# Designing a minibinder against a DksA/TraR zinc finger protein

The target is a DksA/TraR C4-type zinc finger domain-containing protein from Actinomycetes, possibly represented here by a single domain. Its binding site is mostly helical and mixes hydrophobic patches with charged and polar side chains.

Target sequence: MSLDVTRVEPHPHEARQRLEHARRSRLAQLEALAGTGRTSEDHLLSEQRTAMERTLGEIEEAFTRVENGTYGTCLGCAKPIPAERLEILPYTRFCVACQRRAT

The starting binder, a helical protein of 77 residues: SILEFIEDFQKGKGKSAYFLAEQLIAFAIKHGDEKLERVAYHIMRLAEKAEDEGINLLPEIMEKVEEARKIAEEILN

A model of the two together, with the target as the first chain:
């Protein structure tokens, strides 16, 4: 059995699976944060909620890129985003270099 | 601050390993620290594995979070 370790473009089904998993996880965490009994930690919870909502938006945009056939290409430089980065951050728009310039 | 997010997670006040990992990735990229970036990716992989397999990997996650803390402190000092 041989493995194609040089593959840089993920199969659309695998991309959708990773995006759905990420979406489900963030929605579950938002639900947990919406619990009663707010504490003196309100600003930390607010930052976590805001970050998760932002990530959910990025996930929806990534679903659109899968549908358009443009998923996995860096929006900053047009090069393929490394597969390892897409495995961890399936919703990312940028390679590391372009992400650094954007921050 | 990143050190506050790390401390909150270690004390059980921050609930999401995903949130901490995302903050660490952003911090590592901002400071150009590839070692911290890889540690942060590892934290996210552990969180994903724990969910996917329904297992408790908190000890493994906490070990990597402490590693991330040491690197982040070096960057800030």
């Amino acid at each position: 059995m041989s493995l194609d370790v040089t593959r840089v473009e993920p199969h659309p089904h695998e991309a959708r699976q990773r995006l759905e998993h990420a979406r489900r996880s963030r929605l579950a965490q938002l639900e947990a944060l919406a619990g009663t009994g707010r504490t003196s930690e309100d600003h930390l919870l607010s930052e976590q909620r805001t970050a998760m909502e932002r990530t959910l938006g990025e996930i929806e945009e990534a679903f659109t890129r899968v549908e358009n056939g443009t998923y996995g290409t860096c929006l900053g430089c047009a090069k393929p985003i490394p597969a390892e980065r897409l495995e961890i951050l399936p919703y990312t728009r940028f390679c590391v270099a372009c992400q650094r310039r954007a921050t | 601050s990143i050190l506050e997010f790390i401390e909150d997670f270690q004390k059980g006040k921050g609930k999401s390993a995903y949130f901490l990992a995302e903050q660490l990735i952003a911090f590592a990229i901002k400071h150009g620290d590839e070692k911290l970036e890889r540690v942060a990716y590892h934290i996210m992989r552990l969180a994903e594995k724990a969910e996917d397999e329904g297992i408790n990997l908190l000890p493994e996650i906490m070990e990597k979070v402490e590693e991330a803390r040491k690197i982040a402190e070096e960057i800030l000092n």

All structures and binding effects described here are computed predictions, not experimental measurements. Each mutant is made from the best design so far, the incumbent, and compared with it. Substitutions always refer to the binder.

## Helices 1 and 3 and their hydrophobic partners

Does Arg45→Leu improve, impair or maintain binding? It is predicted to impair it severely. In the starting binder, Arg45 on helix 3 rests against target Ile88. Leucine might seem a natural partner for isoleucine, yet the mutant has no reliable modelled placement on the target. The position may need the reach or charge of arginine.

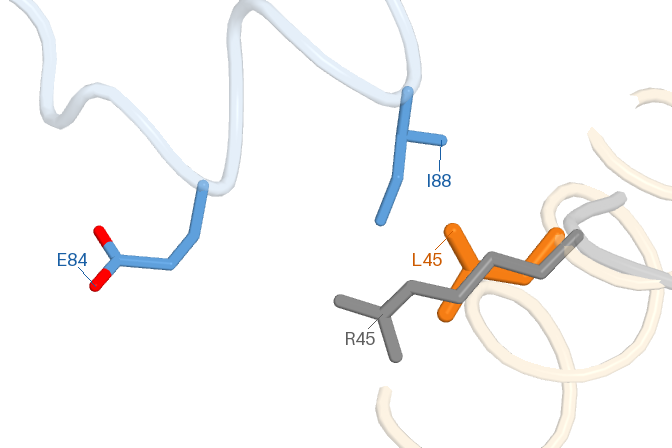
Arg45→Leu near target Glu84 and Ile88, with the old side chain in gray, the new one in orange and target residues in blue. Here and below, any dashes link polar atoms that lie close in one sampled model; the text goes by what most predictions agree on, which may be fewer bonds.

Is the binder improved by Phe5→Ala/Met44→Tyr? It appears not; predicted binding worsens greatly. Binder Phe5, on helix 1, normally covers target Leu44 and Glu47, while binder Met44, on helix 3, meets target Ile88 and Leu89. One substitution removes a ring and the other puts a rigid ring in place of a flexible chain. No dependable complex emerges, and the blame cannot be divided between them.

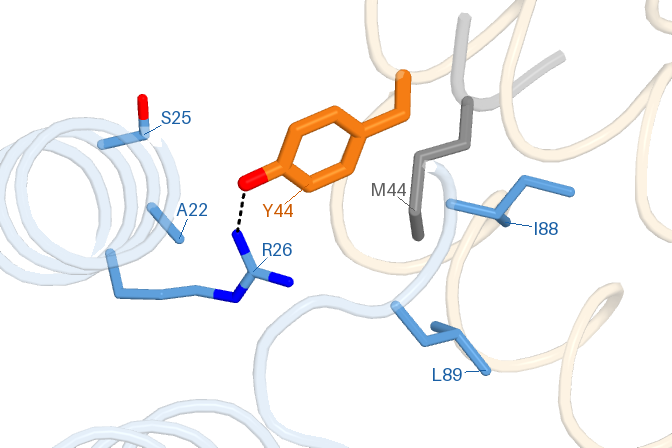
Met44→Tyr with target Ala22, Ser25, Arg26, Ile88 and Leu89.

Could Met44→Arg cost the binder some of its grip? Yes, the modelled grip loosens sharply, and the binding position becomes uncertain. Methionine offers a pliable, nonpolar surface to target Ile88 and Leu89. Arginine is also long and flexible, but its charge is probably costly to bury against that pair.

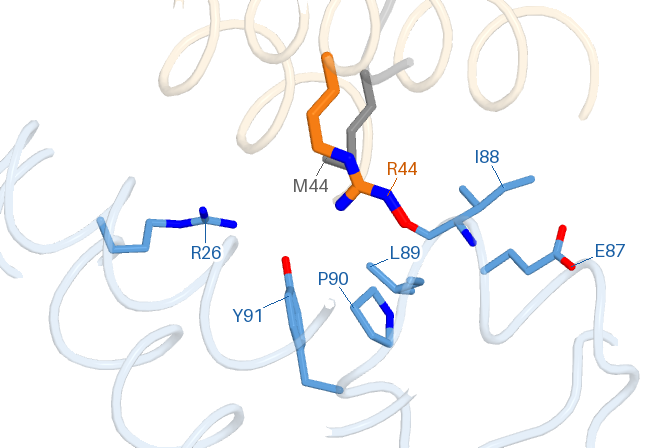
Met44→Arg among target Arg26, Glu87, Ile88, Leu89 and Tyr91.

## The first loop and the middle of helix 2

Does Lys15→Tyr make this a weaker binder? Yes, it is predicted to be weaker. Binder Lys15 lies in the loop between helices 1 and 2 and only grazes target Gln48. With tyrosine there, the binder cannot be placed with confidence. The loss of so faint a contact does not readily explain the decline.

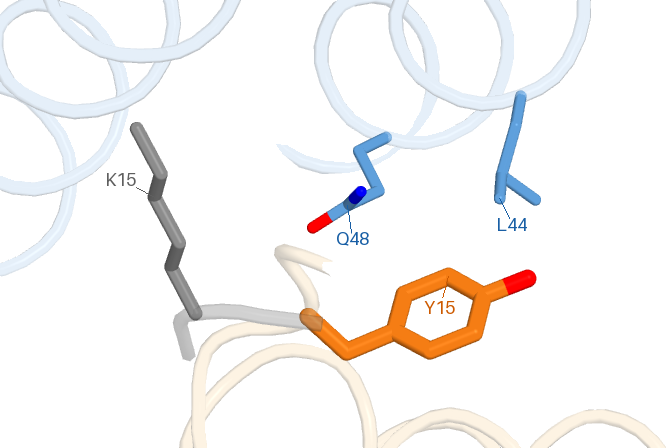
Lys15→Tyr beside target Leu44 and Gln48.

Does the Glu22→Tyr mutant outperform the incumbent? No, it underperforms by a wide margin in the prediction. Binder Glu22, on helix 2, forms a salt bridge with target Arg26 and a hydrogen bond with target Tyr91. Tyrosine is bulkier and neutral, so it cannot supply the charge pairing, which may be why no convincing complex appears.

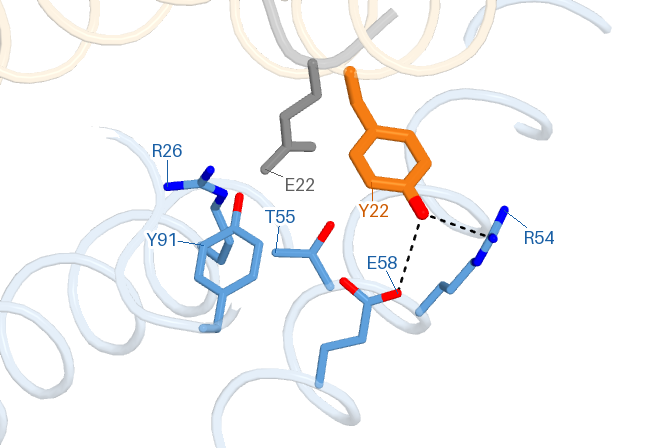
Glu22→Tyr with target Arg26, Arg54, Thr55, Glu58 and Tyr91.

Does Lys15→Ile improve or worsen binding? It improves predicted binding greatly. Where the lysine only skims target Gln48, isoleucine settles against target Leu44. The backbones of binder Gly14 and Ser16 also gain hydrogen bonds to target Gln48. A compact, branched hydrophobic side chain plausibly seats the loop in a way that lysine and the larger tyrosine do not. This mutant becomes the incumbent.

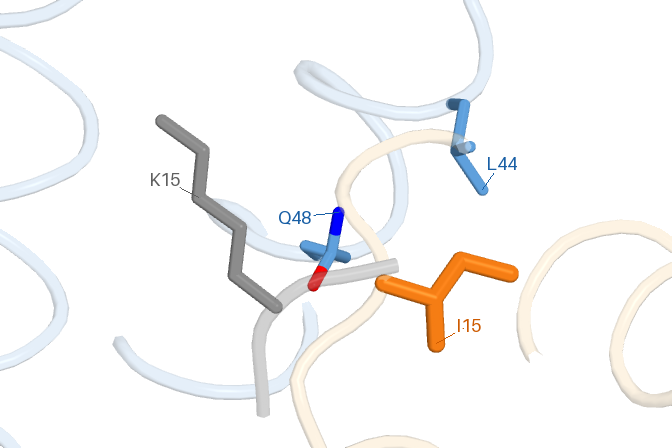
Lys15→Ile beside target Leu44 and Gln48.

Is Glu22→Phe likely to improve, impair or maintain binding? A large impairment is predicted, with no trustworthy bound arrangement. Phenylalanine can reproduce neither the salt bridge to target Arg26 nor the hydrogen bond to target Tyr91. As with tyrosine, a ring seems a poor replacement for a carboxylate in this polar setting.

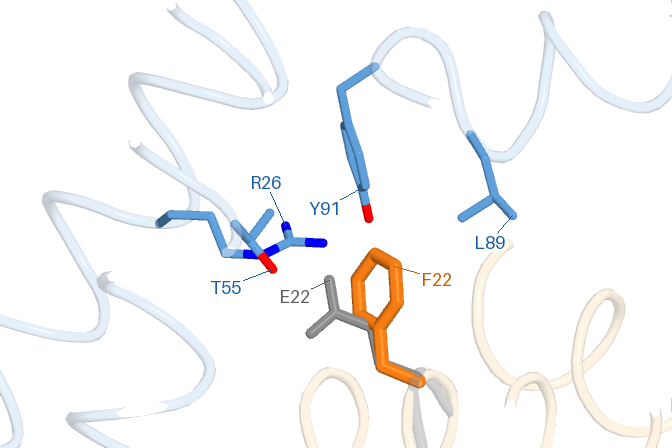
Glu22→Phe, laid onto the earlier design's pose, with target Arg26, Thr55, Leu89 and Tyr91.

Is the binder improved by Ile15→Gly? It appears not; computed binding worsens. The loop gives up its contact with target Leu44, and glycine merely brushes target Gln48. A salt bridge appears elsewhere, between binder Arg45 and target Glu87, without making up the difference. Lost hydrophobic surface and a floppier loop are both plausible causes, and the binder keeps Ile15.

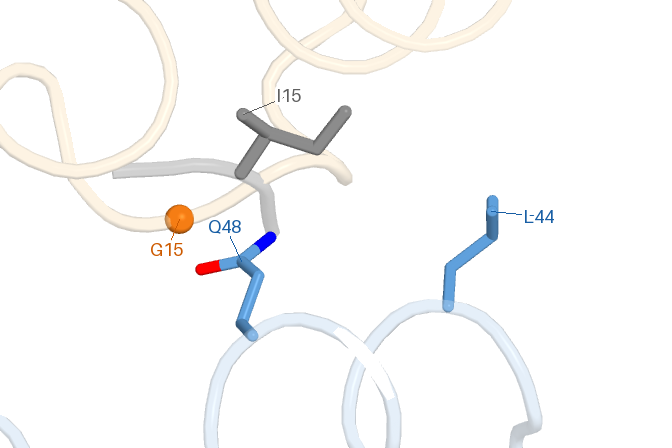
Ile15→Gly beside target Leu44 and Gln48.

## The contact faces of helices 2 and 3

Could Arg45→Lys loosen the binder's hold? No, the predicted hold stays about as before. Lysine leans on target Ile88 just as arginine does, and it preserves a positive charge near target Glu84 and Glu87. Set beside the leucine result, this suggests that either long, basic side chain serves. The incumbent retains arginine.

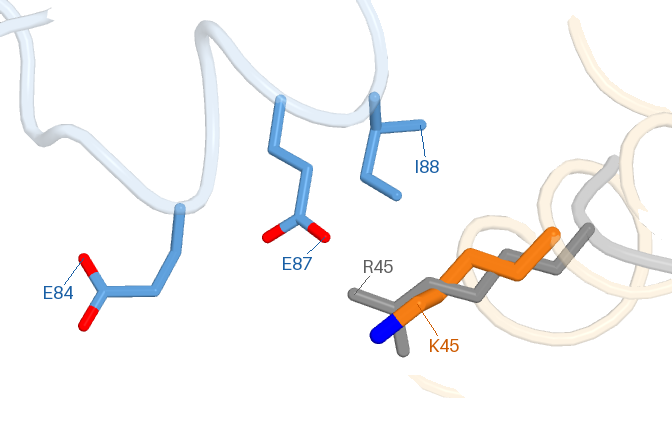
Arg45→Lys with target Glu84, Glu87 and Ile88.

Might Phe19→Tyr make the binder weaker? Yes, weaker binding is expected. Binder Phe19, on helix 2, lies across target Glu47, Gln48 and Ala51, and tyrosine keeps only the last two. Binder Phe5 also loses its contacts with target Leu44 and Glu47, although binder Arg38 gains a salt bridge to target Glu84. The added hydroxyl may disturb the way the two binder rings sit against this target helix.

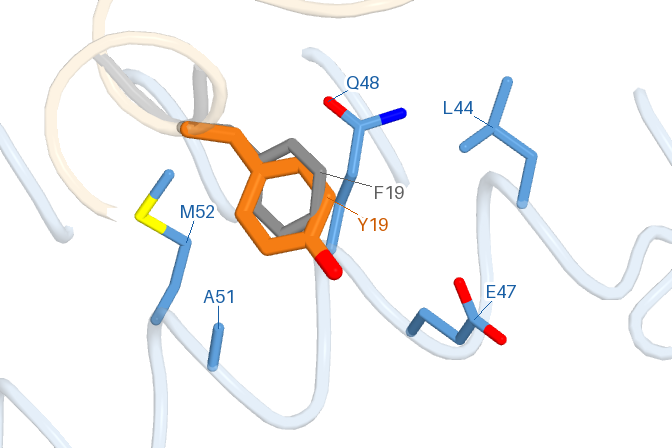
Phe19→Tyr with target Leu44, Glu47, Gln48, Ala51 and Met52.

Is it fair to say that Tyr18→Leu/Phe19→Leu outperforms the incumbent? No, its predicted binding falls far short. Binder position 18, also on helix 2, keeps target Arg26 but trades target Gln29 for Ser25. Binder positions 19 and 5 both lose target Glu47, and binder Arg45 leaves target Ile88, while binder Ile15 picks up target Gln48. The smaller leucines may fill the interface less well, though their separate effects are unknown.

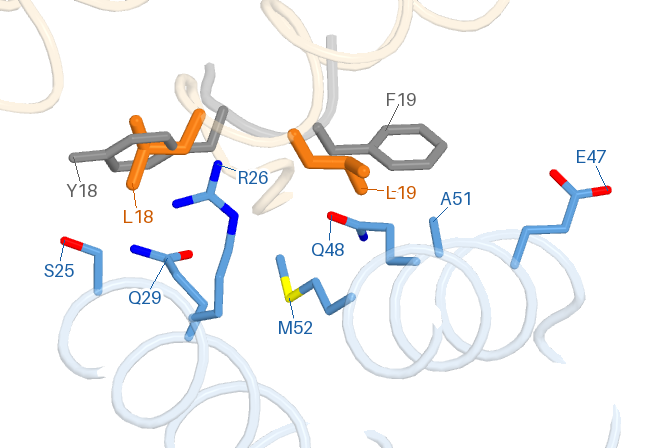
Tyr18→Leu/Phe19→Leu with target Ser25, Arg26, Gln29, Glu47, Gln48 and Ala51.

Does Glu48→Ile strengthen or weaken the binder's hold on the target? It strengthens it, according to the prediction. This helix 3 position touches target His21 both before and after, so no new partner accounts for the gain. A nonpolar side chain may lie against the histidine ring more easily than a carboxylate, which is costly to strip of water. Ile48 is carried forward in the new incumbent.

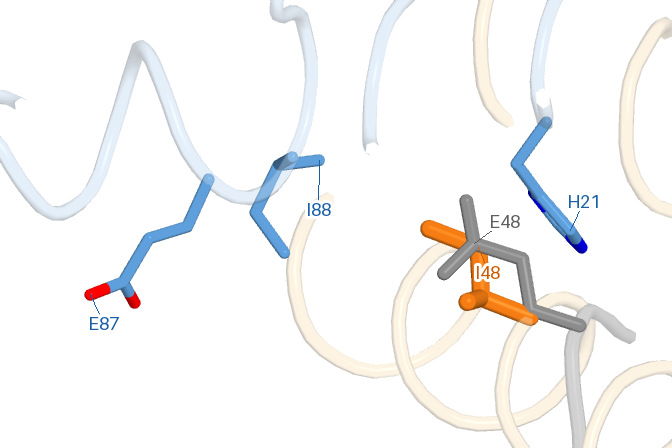
Glu48→Ile with target His21, Glu87 and Ile88.

## Around the rim and across the polar center

Would Ile29→Asn improve, impair or maintain binding? It is predicted to maintain it, roughly. Binder Ile29, late in helix 2, contacts target Val96, Gln99 and Arg100, with a backbone hydrogen bond to the last. Of these, asparagine keeps only Val96, but it adds a hydrogen bond to target Arg85. Binder Glu37 and Arg45 gain salt bridges to target Arg85 and Glu87, respectively, and binder Tyr41 reaches target Glu84. Gains and losses seem to cancel, and the incumbent stands.

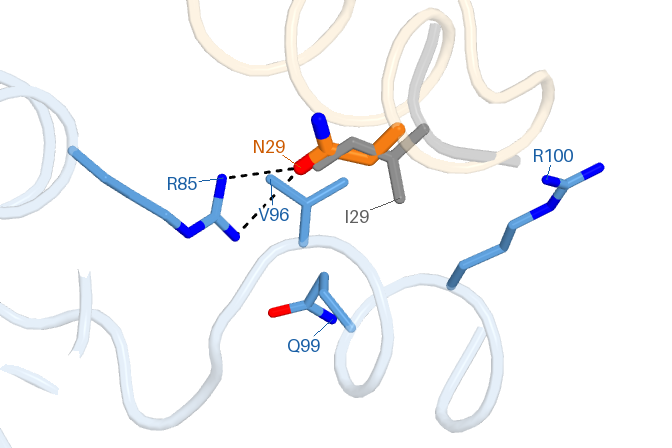
Ile29→Asn with target Arg85, Val96, Gln99 and Arg100.

Does the binder benefit from Arg45→Met? It appears not; modelled binding worsens. In the current incumbent, Arg45 both touches target Ile88 and forms a salt bridge with target Glu84. Methionine preserves the hydrophobic contact alone. Since lysine is tolerated while leucine and methionine are not, positive charge is probably what the neutral replacements lack.

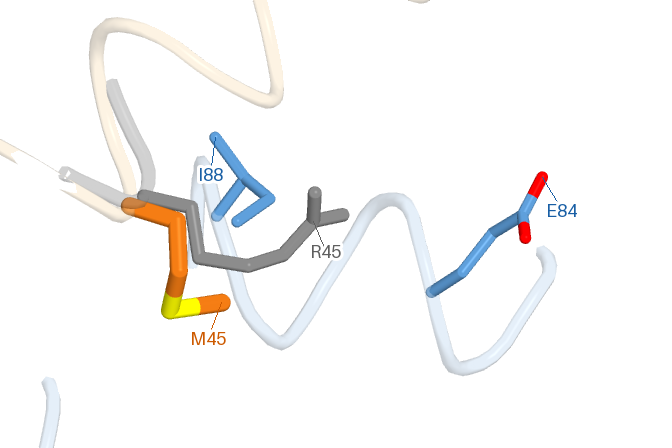
Arg45→Met beside target Glu84 and Ile88.

Could Glu51→Tyr cost the binder some grip? No, the computed grip is about the same. Binder Glu51, toward the end of helix 3, makes a hydrogen bond to target Ser25. Tyrosine instead spreads over target His21, Arg24 and Ser25, while binder Asp52 loses its hydrogen bond to target His21. Broader contact apparently just offsets the lost polar bonds, and the substitution is not kept.

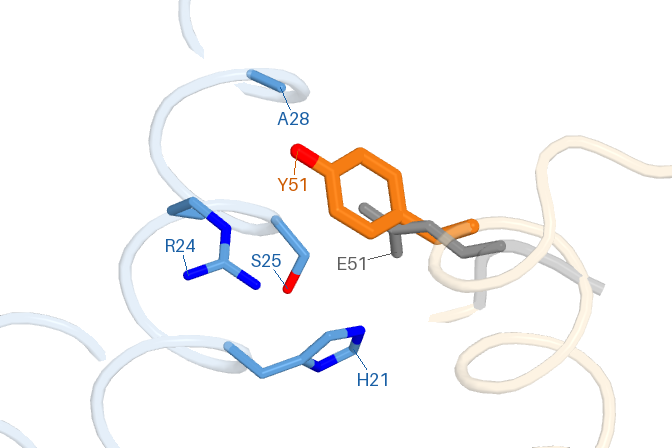
Glu51→Tyr with target His21, Arg24, Ser25 and Ala28.

Would Glu22→Phe weaken the binder now that it carries Ile48? Yes, it is predicted to be far weaker, again without a credible placement. Here the glutamate pairs with target Arg26 and accepts hydrogen bonds from target Thr55 and Tyr91. The gain on helix 3 does not seem to make this polar network dispensable.

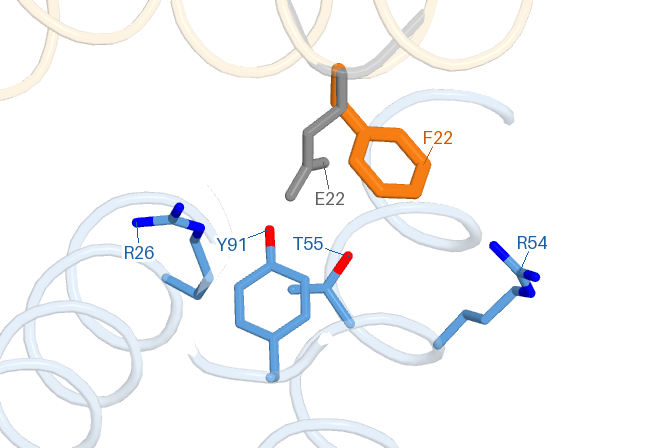
Glu22→Phe with target Arg26, Arg54, Thr55 and Tyr91.

Does the Glu37→Leu mutant outperform the incumbent? Yes, it comes out ahead in predicted binding. Binder Glu37, early in helix 3, hardly reaches target Val96, whereas leucine nestles against it. Binder Tyr41 also gains contact with target Glu84. Giving the valine a nonpolar partner probably extends the hydrophobic surface buried at this edge. The mutant takes over as incumbent.

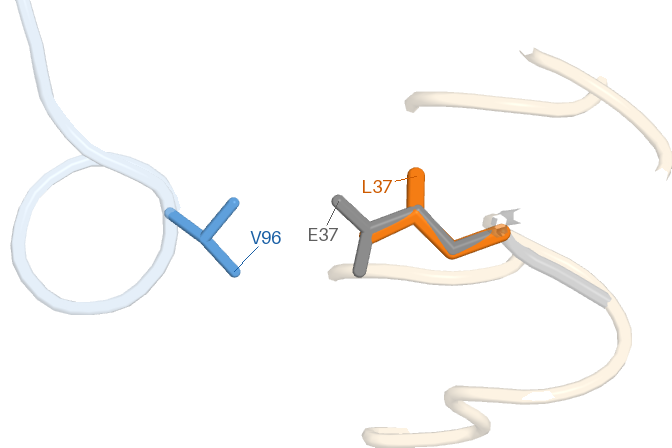
Glu37→Leu beside target Val96.

Does Glu22→Tyr/Arg45→Asn improve or worsen binding? It worsens predicted binding greatly and leaves the complex ill defined. The binder loses the carboxylate that engages target Arg26, Thr55 and Tyr91, along with the basic side chain that meets target Glu84 and Ile88. Glu22→Tyr is predicted to be very damaging by itself in the starting binder, so asparagine's share cannot be judged.

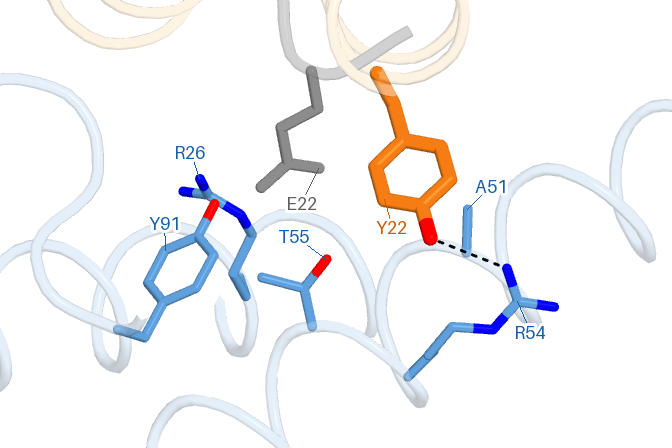
Glu22→Tyr with target Arg26, Ala51, Arg54, Thr55 and Tyr91.

Does Tyr18→Thr/His42→Lys improve, impair or maintain binding? It is predicted to improve it. The ring of binder Tyr18 lies over target Ser25, Arg26 and Gln29, and the small threonine replaces those contacts with a hydrogen bond to that glutamine. Binder Tyr41 gains packing against target Arg85. Binder position 42, on helix 3, has no lasting target contact as either histidine or lysine. Threonine offers the more visible explanation, but lysine could act indirectly through charge or helix stability, so neither earns sole credit. Both are kept.

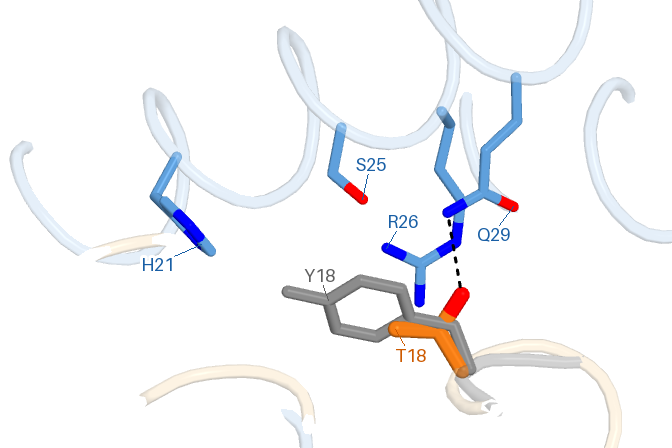
Tyr18→Thr with target His21, Ser25, Arg26 and Gln29.

## The whole interface

The best design overall carries Lys15→Ile/Tyr18→Thr/Glu37→Leu/His42→Lys/Glu48→Ile. Its predicted binding is far better than that of the starting binder, and its interface is modelled with confidence.

Final sequence: SILEFIEDFQKGKGISATFLAEQLIAFAIKHGDEKLLRVAYKIMRLAIKAEDEGINLLPEIMEKVEEARKIAEEILN

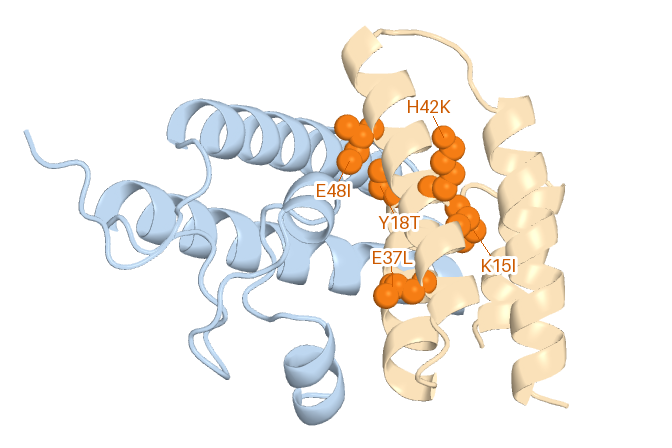
The final complex, with the target in pale blue, the binder in pale orange and the side chains that differ from the start as orange spheres.

The predictions favor a binder that matches the target's charges at two places. Binder position 22 calls for glutamate, facing target Arg26, Thr55 and Tyr91. Binder position 45 calls for arginine or lysine, long enough to lie on target Ile88 and positively charged near target Glu84.

Around these, the predictions favor nonpolar side chains of suitable shape: binder Ile15 on target Leu44, binder Phe19 across target Glu47, Gln48 and Ala51, binder Leu37 on target Val96, binder Met44 on target Ile88, and binder Ile48 on target His21. Binder Phe5 and Tyr41 also sit in the interface, though neither is tested alone, and binder Thr18 is favored in company with Lys42. The rim allows more choice, with isoleucine or asparagine at binder position 29 and glutamate or tyrosine at 51.

In the binder, the predictions argue against aromatic rings at position 22, neutral side chains at 45, arginine at 44, glycine or tyrosine at 15, tyrosine at 19, and paired leucines at 18 and 19. Added hydrophobicity is favored where it meets a suitable target surface without sacrificing a charge pair.